# Reading an arginine-centred site: a nanobody against UPF0102 protein EYP17_01920

An arginine on a helix stands at the centre of this site, and much of the binder gathers around it. Its side chain is long, positively charged and able both to form hydrogen bonds and to lie flat against other groups, so its neighbours must suit it in charge as well as shape. The target is the bacterial UPF0102 protein EYP17_01920, and the binder is a nanobody. The structures and the changes in binding described here are all computed by a predictive model; none has been measured.

Target sequence: MKRTERGKFGEDVAVRWLEGKGIKILAKNFKVRGGEVDLVAQEGDVLAFVEVKTGRPWAFGPPESWVTPRKRKHLVRAARSYLAKNPWDGEVRFDVLAVEVRGDEVHVRHLRDAFRPE

Starting nanobody sequence: QVQLQESGGGLVQAGGSLRLSCAASGSGLNIDSAGWYRQAPGKQREFVAISWGDRNFYAGSVKGRFTISRDNAKNTVYLQMNSLEPEDTAVYYCNVFVRGRTYWGQGTQVTVSA

Folding the sequences together gives this model.
Amino acid sequence: MKRTERGKFGEDVAVRWLEGKGIKILAKNFKVRGGEVDLVAQEGDVLAFVEVKTGRPWAFGPPESWVTPRKRKHLVRAARSYLAKNPWDGEVRFDVLAVEVRGDEVHVRHLRDAFRPE
Amino acid sequence: QVQLQESGGGLVQAGGSLRLSCAASGSGLNIDSAGWYRQAPGKQREFVAISWGDRNFYAGSVKGRFTISRDNAKNTVYLQMNSLEPEDTAVYYCNVFVRGRTYWGQGTQVTVSA
């Protein structure tokens, strides 16, 4: 699977995974200058900004490494811009959804609250 | 609007087979991708299979036993389930993407008895 196809596949799987859990998808591929987030989702009273990672199982490393400091800054910037246009009184959370692919086998891991902005 | 109708569920003995169907209806259908999910009592809904592009993908627990397929002329998605086990007992849900939007079926019950 080519790199560009992998990203689109991962997003499709992520949307299905989240919707299957009763989580509403509010926006996809939200971008601003210096920031972007793959999915903006609502889980009950929580607004989650979700980064989707797709790859082979061994390519992810330990959970604490899934979102680099640079990616965290980009996610926070996108989240702040989204919230300026879409006020939210409830909890805000930053998640990672890992779509692991080995051959024709897929496994999904959802890391809620992957980091807290400072 | 897109509507999904699942069929083919039922009661089957362990080792048996079932074929689920999911017929999509609506105007201007172009199914980008399709999949099957299932939910056992007291458990979270889990991924079973997805047909994406010209490739098919499976959860590890069903690989080799289940086969997803599509008939694009009929806008129908199938799940052939062989060598069924009691652990496969669940409500099975069909899902499709059409023009970047997801649509879910109402589910069909599959019960595998020992």

Residues are numbered sequentially along each chain, so the nanobody numbers do not follow an antibody scheme.

The arginine is the target's Arg16. In the starting model, the binder's Ser33 (CDR1) and Asn95 (CDR3) hydrogen-bond to it, while Tyr37, Ile50, Phe97 and Trp104 lie against it. Beside it, the binder's Trp52 (CDR2) covers target residues Glu5, Lys8, Phe9 and Asp12. Further along, Phe57 (CDR2) rests on a mostly apolar patch of Met1, Phe9, Val101, Asp104 and Val106. The framework contributes too: Lys63 forms a salt bridge with the target's Asp104, and Gln44, Arg45 and Trp104 reach Glu19, Gly20 and Lys21.

Each trial below starts from the best design so far. Try to guess each outcome before reading on.

## Trial 1: Y58F and G100P

What happens when Tyr58 in CDR2 loses its hydroxyl to become phenylalanine, while Gly100 in CDR3, the most flexible residue type, becomes proline, the most rigid?

Result: Predicted binding is stronger, and both replacements are carried forward. Residue 58 keeps its paired backbone hydrogen bonds with the target's Asp104 and Val106. Pro100 gives up Gly100's backbone hydrogen bond to Lys28 and now makes only slight contact there. Elsewhere Phe97 no longer packs against Asp12, Thr102 loses its hydrogen bond to Glu19, and Arg99 comes near the like-charged Lys8. These contacts do not explain the gain. A stiffer CDR3 loop may, but the two replacements are not separated here.

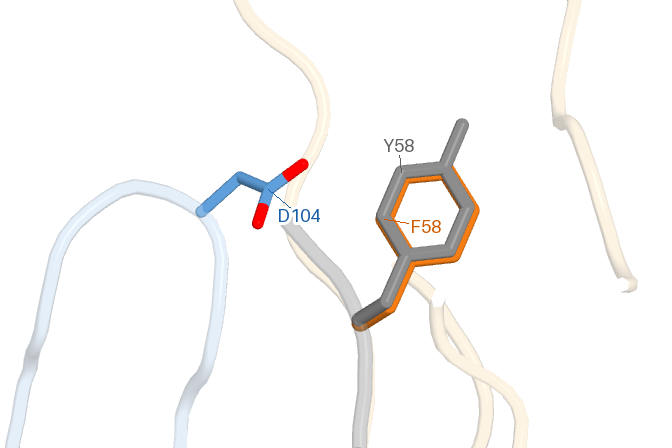
Close-up of Y58F, with the old side chain in gray, the new one in orange and the target's Asp104 in blue. Each close-up shows one of several predicted models, with close polar atoms joined by dashes; a bond that most other predictions lack is treated as absent in the text.

## Trial 2: N95V and V96I

Two neighbours in CDR3 change together: polar Asn95 becomes valine, and Val96 becomes the slightly larger isoleucine. Does the loop tolerate this?

Result: Predicted binding is far weaker, so the best design so far stays as it was. Asn95 had both hydrogen-bonded to and packed against the target's Arg16, while Val96 only brushed it. The model gives no reliable placement for the variant, so its new contacts cannot be read. Valine's side chain cannot form hydrogen bonds, which probably matters beside an arginine, though the pair cannot be untangled.

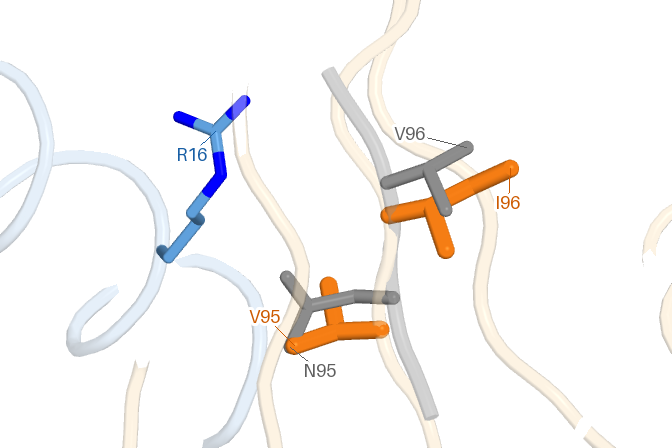
Close-up of N95V and V96I with the target's Arg16.

## Trial 3: N95F

What if Asn95 alone is replaced, this time by the large, aromatic phenylalanine?

Result: This replacement is predicted to diminish binding, and it is dropped. Phe95 still packs against the target's Arg16 but loses asparagine's hydrogen bond to it. The neighbours suffer as well: Ser33 loses both of its hydrogen bonds to Arg16, and Ile50 no longer packs there. Phe97 gains packing on Arg16, which evidently does not compensate. The likely reason is that an apolar ring cannot satisfy arginine's hydrogen-bonding groups as asparagine does.

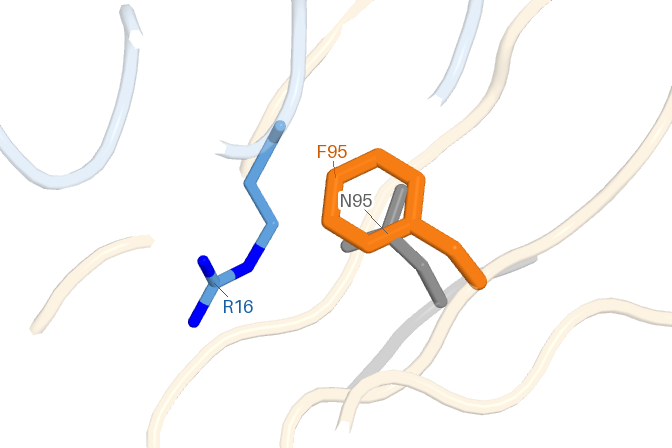
Close-up of N95F with the target's Arg16.

## Trial 4: A34R and F58I

Small Ala34 in CDR1 becomes a long, charged arginine, and Phe58 in CDR2 becomes isoleucine. Is there room for both?

Result: Predicted binding drops by a large margin, and neither replacement is kept. Ala34 had made only light contact with the target's Arg16, and Phe58 had paired through its backbone with Asp104 and Val106. The variant has no trustworthy pose to compare. A second arginine near Arg16 would be expected to repel it, but F58I may share the blame.

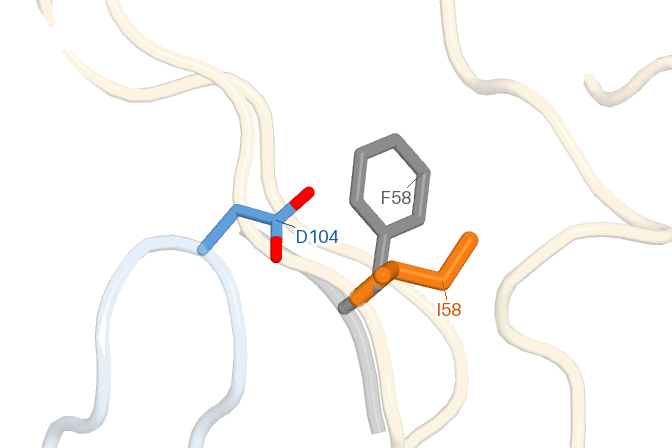
Close-up of F58I with the target's Asp104.

## Trial 5: S33K and R55K

Ser33 in CDR1 becomes lysine, adding a positive charge, while Arg55 in CDR2 also becomes lysine, keeping its charge. How does the pair fare?

Result: The pair is predicted to weaken binding severely, and the best design so far is unchanged. Ser33 had hydrogen-bonded to the target's Arg16 through both its backbone and its side chain, and Arg55's side chain had hydrogen-bonded to the backbone of Gly103. Where the variant would sit is too uncertain to say what replaces them. Lysine's charge so near Arg16 is a plausible cause, but this trial alone cannot assign it.

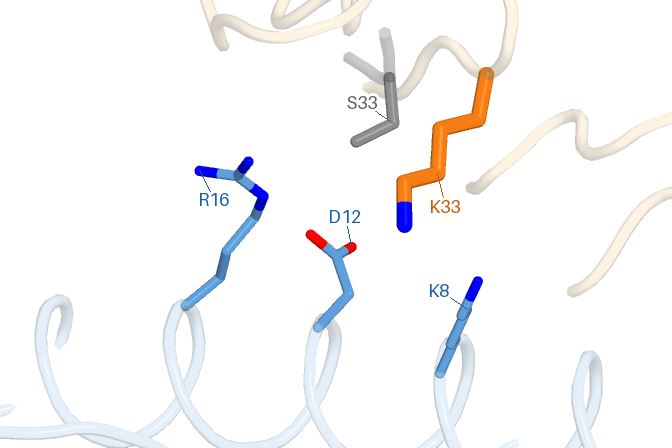
Close-up of S33K with the target's Lys8, Asp12 and Arg16.

## Trial 6: W52N

Can the small, polar asparagine stand in for Trp52, the broad aromatic residue in CDR2?

Result: No; predicted binding is far weaker, and tryptophan stays. Trp52 had packed across the target's Glu5, Lys8, Phe9 and Asp12 and hydrogen-bonded to Asp12. With asparagine, the model cannot settle on a pose. Asparagine can still form hydrogen bonds but offers far less surface, so the lost aromatic cover is the probable reason.

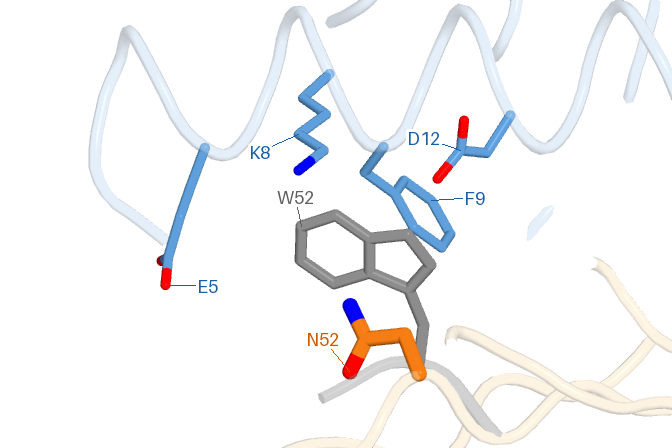
Close-up of W52N, laid onto the earlier design's pose, with the target's Glu5, Lys8, Phe9 and Asp12.

## Trial 7: F57K and F97E

Two phenylalanines become charged residues of opposite sign: Phe57 in CDR2 turns into lysine, and Phe97 in CDR3 into glutamate. Do the new charges find partners?

Result: There is a large loss in predicted binding, and both replacements are left behind. Phe57 had packed against the target's Met1, Phe9, Val101, Asp104 and Val106, whereas Phe97 had only grazed Arg16 and Lys28. The variant's position is not predicted with confidence. Lysine is a poor match for the mostly apolar patch under residue 57, which may account for much of the loss; the part played by F97E stays unknown.

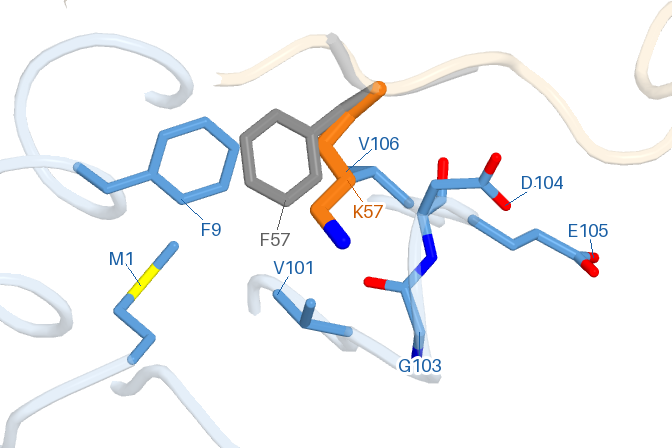
Close-up of F57K, laid onto the earlier design's pose, with the target's Met1, Phe9, Val101, Gly103, Asp104, Glu105 and Val106.

## Trial 8: R55K

Here Arg55 in CDR2 becomes lysine by itself. Does the exchange of one positive side chain for another matter?

Result: Predicted binding is essentially unchanged, and arginine is retained. Its side-chain hydrogen bond to the backbone of the target's Gly103 disappears, leaving Lys55 in light contact with Met1. That bond therefore seems to contribute little. The result also looks back to Trial 5, made from the same design: since R55K alone is harmless, S33K is the likelier source of that large loss.

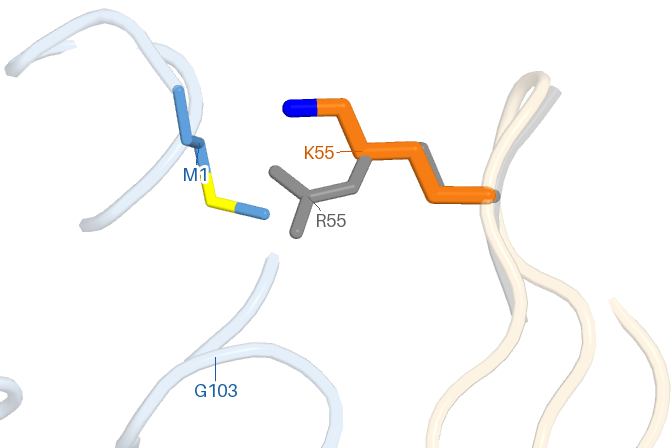
Close-up of R55K with the target's Met1 and Gly103.

## Trial 9: T102Y

What does a large aromatic residue do in place of the small Thr102, near the end of CDR3?

Result: Predicted binding is stronger, and Tyr102 joins the best design so far. Threonine had made only passing contact with the target's Val15, Arg16 and Glu19. Tyrosine packs against Asp12, Val15 and Arg16 and hydrogen-bonds to Asp12, while Ser33 gains a hydrogen bond to Asp12 too. Tyrosine probably helps by joining an aromatic surface to a polar hydroxyl.

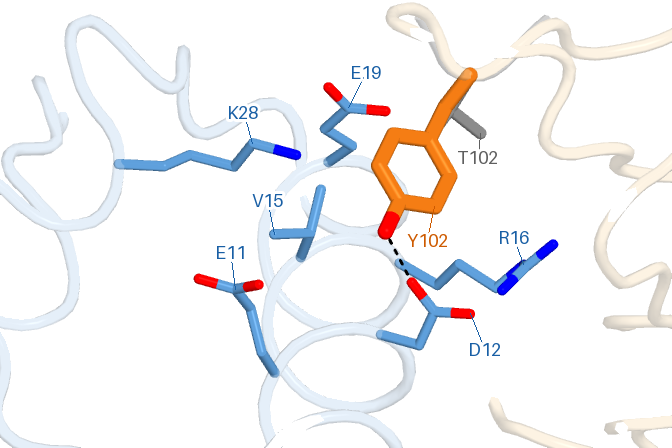
Close-up of T102Y with the target's Glu11, Asp12, Val15, Arg16, Glu19 and Lys28.

## Trial 10: F57I

Phe57 in CDR2 becomes isoleucine, which is also apolar but smaller and not aromatic. Is an apolar side chain enough?

Result: Not this one: the replacement is predicted to diminish binding greatly, and phenylalanine remains. Phe57 had packed against the target's Met1, Phe9, Val101, Asp104 and Val106. No dependable pose emerges for Ile57, so the contacts cannot show what fails. Being apolar is evidently not sufficient at this position.

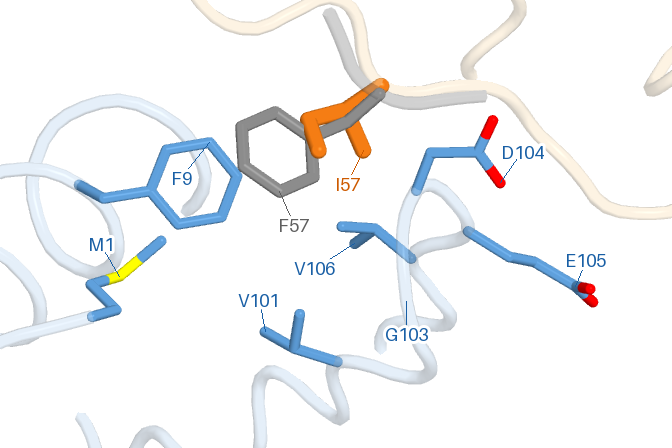
Close-up of F57I with the target's Met1, Phe9, Val101, Gly103, Asp104, Glu105 and Val106.

## Trial 11: G35L and V96H

Gly35, at the end of CDR1, gains a bulky leucine side chain, and Val96 in CDR3 becomes histidine. What follows?

Result: Predicted binding is weaker, so neither replacement goes forward. Gly35 had lightly touched the target's Arg16; Leu35 packs against it, and His96 touches it as slightly as Val96 did. Tyr37 gains side-chain hydrogen bonds to the backbones of Arg16 and Trp17 and packs on Trp17. In exchange, Ile50 and Trp104 lose their packing on Arg16, and Lys63 its packing on Asp104. Leucine's added bulk may be what disturbs the neighbours, although V96H is not ruled out.

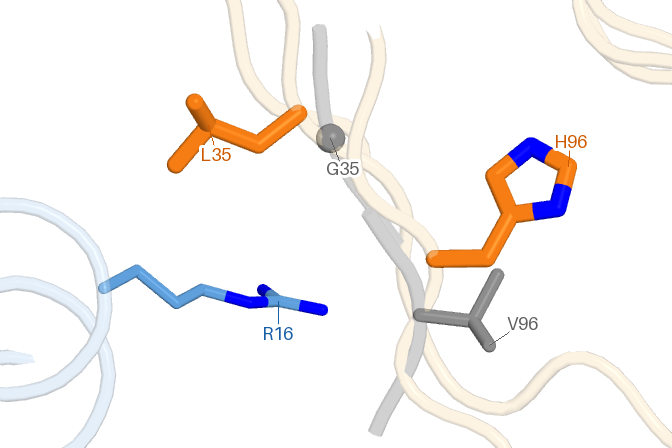
Close-up of G35L and V96H with the target's Arg16.

## Trial 12: F97K

Phe97 in CDR3 becomes lysine, exchanging an aromatic ring for a positive charge. Does this part of the site accept it?

Result: The replacement is predicted to boost binding, and Lys97 is carried forward. Phe97 had been only loosely in touch with the target's Asp12, Arg16 and Lys28. Lys97 forms a salt bridge with Asp12, at the cost of Ser33's hydrogen bond to that residue. The attraction between opposite charges is the likely reason, even with positive residues nearby.

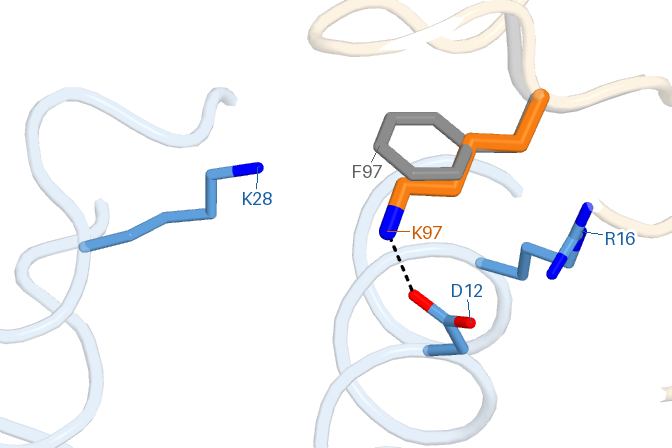
Close-up of F97K with the target's Asp12, Arg16 and Lys28.

## Trial 13: W52Y

Trp52 in CDR2 becomes tyrosine, a smaller aromatic residue. Is any aromatic ring good enough here?

Result: Predicted binding is weaker, and tryptophan is kept. Tyr52 still packs against the target's Phe9 and Asp12, but it no longer covers Glu5 and Lys8. Its side chain hydrogen-bonds to the backbone of Phe9, where tryptophan had bonded to Asp12, and Ser33 gains a hydrogen bond to Asp12. The smaller aromatic surface probably explains the loss.

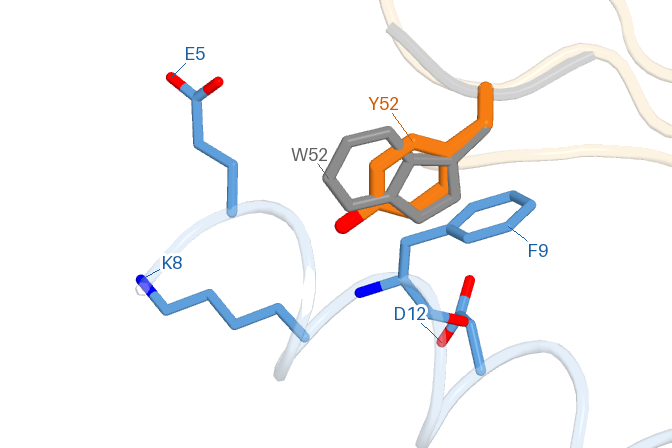
Close-up of W52Y with the target's Glu5, Lys8, Phe9 and Asp12.

## Trial 14: Y102Q

Tyr102 in CDR3 becomes glutamine, which keeps hydrogen-bonding ability but has no ring. Which property counts for more?

Result: Predicted binding is far weaker, and tyrosine stays. Gln102 is not short of contacts: it hydrogen-bonds to the target's Arg16 and to the backbone of Asp12, and packs against Val15 and Arg16. It does lose tyrosine's packing on Asp12. New polar contacts do not make up for the missing aromatic ring, or so the result suggests.

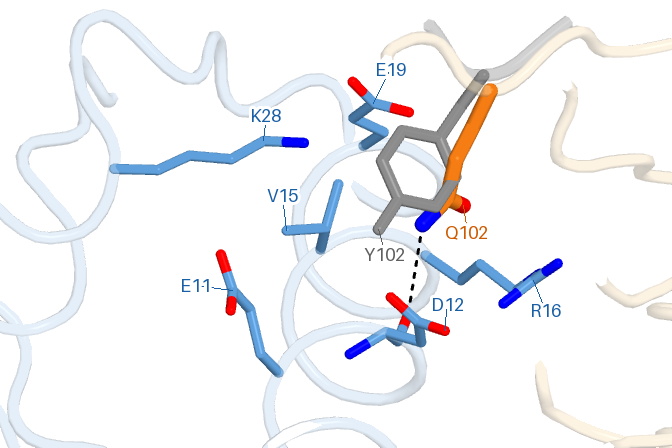
Close-up of Y102Q with the target's Glu11, Asp12, Val15, Arg16, Glu19 and Lys28.

## Trial 15: P100Y

Pro100 in CDR3 becomes tyrosine, which is larger and leaves the backbone freer. Does the loop benefit?

Result: Predicted binding is weaker, and proline is retained. The contacts alone would suggest otherwise. Tyr100 forms a backbone hydrogen bond to the target's Lys28, which Pro100 only skims; Ser33 gains a hydrogen bond to Asp12; and the binder's Asp32 no longer sits close to the like-charged Asp12. Since these changes do not explain the loss, proline's rigidity is a reasonable guess at what is missed.

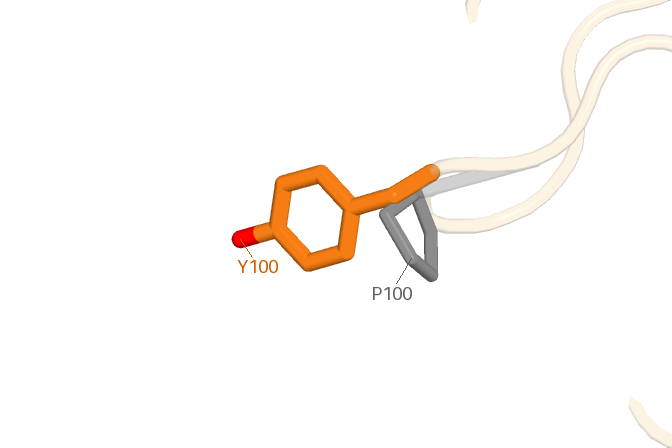
Close-up of P100Y, where no target residue is close enough to be drawn.

## Trial 16: F58Y

Phe58 in CDR2 regains the hydroxyl of tyrosine. Does that group matter?

Result: There is practically no change in predicted binding, and phenylalanine stays. Both residues make the same paired backbone hydrogen bonds with the target's Asp104 and Val106, and the hydroxyl adds no listed contact. With the result for P100Y, this hints that G100P supplied most of the gain in Trial 1, although the surrounding design has since changed.

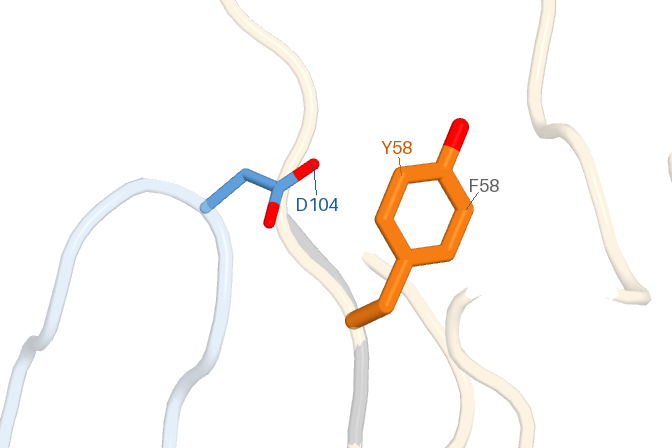
Close-up of F58Y with the target's Asp104.

## Trial 17: F57L

Phe57 in CDR2 becomes leucine, an apolar side chain with the same atoms as isoleucine but branched farther from the backbone. Does it fit?

Result: Predicted binding holds about level, and phenylalanine is kept. Leu57 still packs against the target's Phe9, Asp104 and Val106 but gives up Met1 and Val101. Leucine and isoleucine are alike in size and polarity, so their different outcomes suggest that side-chain shape matters here, and that an aromatic ring is not essential.

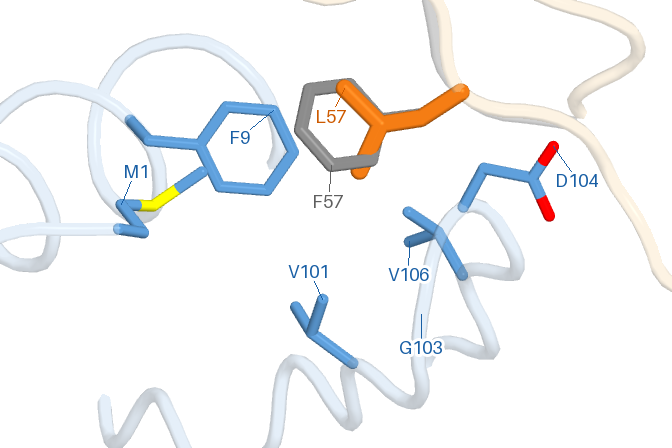
Close-up of F57L with the target's Met1, Phe9, Val101, Gly103, Asp104 and Val106.

## Trial 18: R55E and F57W

In CDR2, Arg55 becomes the oppositely charged glutamate, while Phe57 becomes the larger tryptophan. How do they fare together?

Result: Together they are predicted to weaken binding greatly, and the best design so far stands. Trp57 packs against all five target residues that Phe57 did, and Ser33 gains a hydrogen bond to Asp12. Glu55 loses arginine's hydrogen bond to the backbone of Gly103 and lightly touches Met1. Lys55 lost that same bond without harm, so the reversed charge is a more likely suspect than the missing bond, but tryptophan's bulk cannot be excluded.

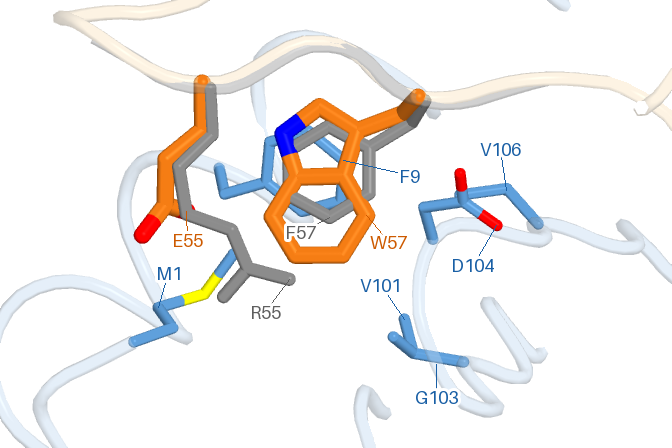
Close-up of F57W and R55E with the target's Met1, Phe9, Val101, Gly103, Asp104 and Val106.

## Trial 19: Y102A

Finally, Tyr102 in CDR3 is cut back to alanine. How much rests on its side chain?

Result: A great deal, it seems: predicted binding is far weaker, and tyrosine remains. Ala102 keeps only slight contact with the target's Arg16, losing the hydrogen bond to Asp12 and the packing on Asp12, Val15 and Arg16. Ser33's backbone hydrogen bond to Arg16 goes as well, along with Ile50's packing there and Lys63's packing on Asp104. Alanine is simply too small to replace tyrosine's surface.

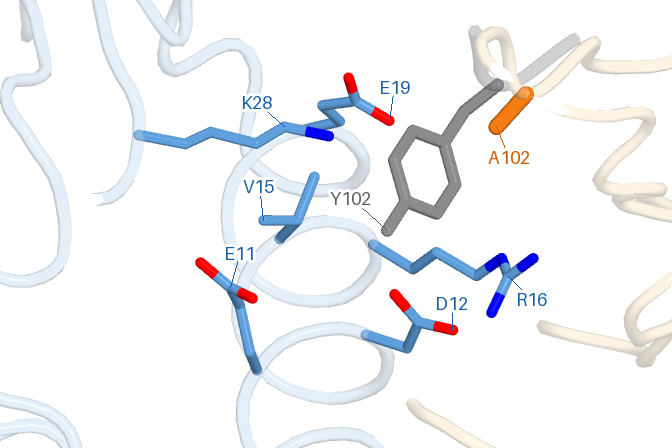
Close-up of Y102A with the target's Glu11, Asp12, Val15, Arg16, Glu19 and Lys28.

## The final design

The overall best is the design reached with F97K. It carries Y58F, G100P, T102Y and F97K, and its predicted binding is far stronger than that of the starting nanobody.

Final nanobody sequence: QVQLQESGGGLVQAGGSLRLSCAASGSGLNIDSAGWYRQAPGKQREFVAISWGDRNFFAGSVKGRFTISRDNAKNTVYLQMNSLEPEDTAVYYCNVKVRPRYYWGQGTQVTVSA

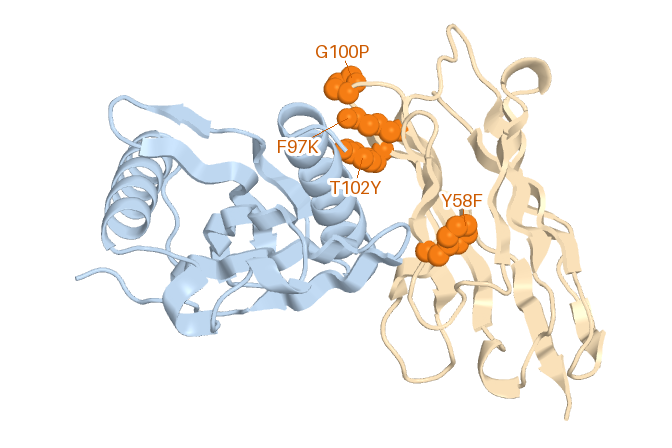
The whole final complex, with the target in pale blue, the binder in pale orange and the side chains that differ from the start as orange spheres.

## What this target wants from a binder

Around the target's Arg16, the predictions favor small or polar partners that can hydrogen-bond. Asn95 is the clearest case, since phenylalanine there costs predicted binding, and valine does so too in a paired trial. Ser33 also looks worth keeping. Extra positive charge next to Arg16 is best avoided, as S33K and, less certainly, A34R suggest. Bulk at position 35 is also doubtful.

The target's Asp12 rewards a different chemistry. Position 97 favors lysine, which can pair with its negative charge. Position 102 favors tyrosine: threonine, glutamine and alanine all do worse, even though glutamine makes polar contacts of its own. Position 52 wants the full breadth of tryptophan, because tyrosine is weaker and asparagine much more so.

Over the apolar patch, position 57 accepts phenylalanine or leucine but not isoleucine. Lysine and tryptophan appear only in failing pairs, so they are best treated with caution. At position 55, arginine and lysine are equivalent, while glutamate is a risk not yet tested alone. Position 58 works through its backbone, and phenylalanine and tyrosine serve equally well; isoleucine remains in doubt.

At position 100, proline is favored over tyrosine and probably over glycine, for reasons the contacts do not show. That is a useful caution: at this site, a longer list of contacts does not always mean stronger predicted binding.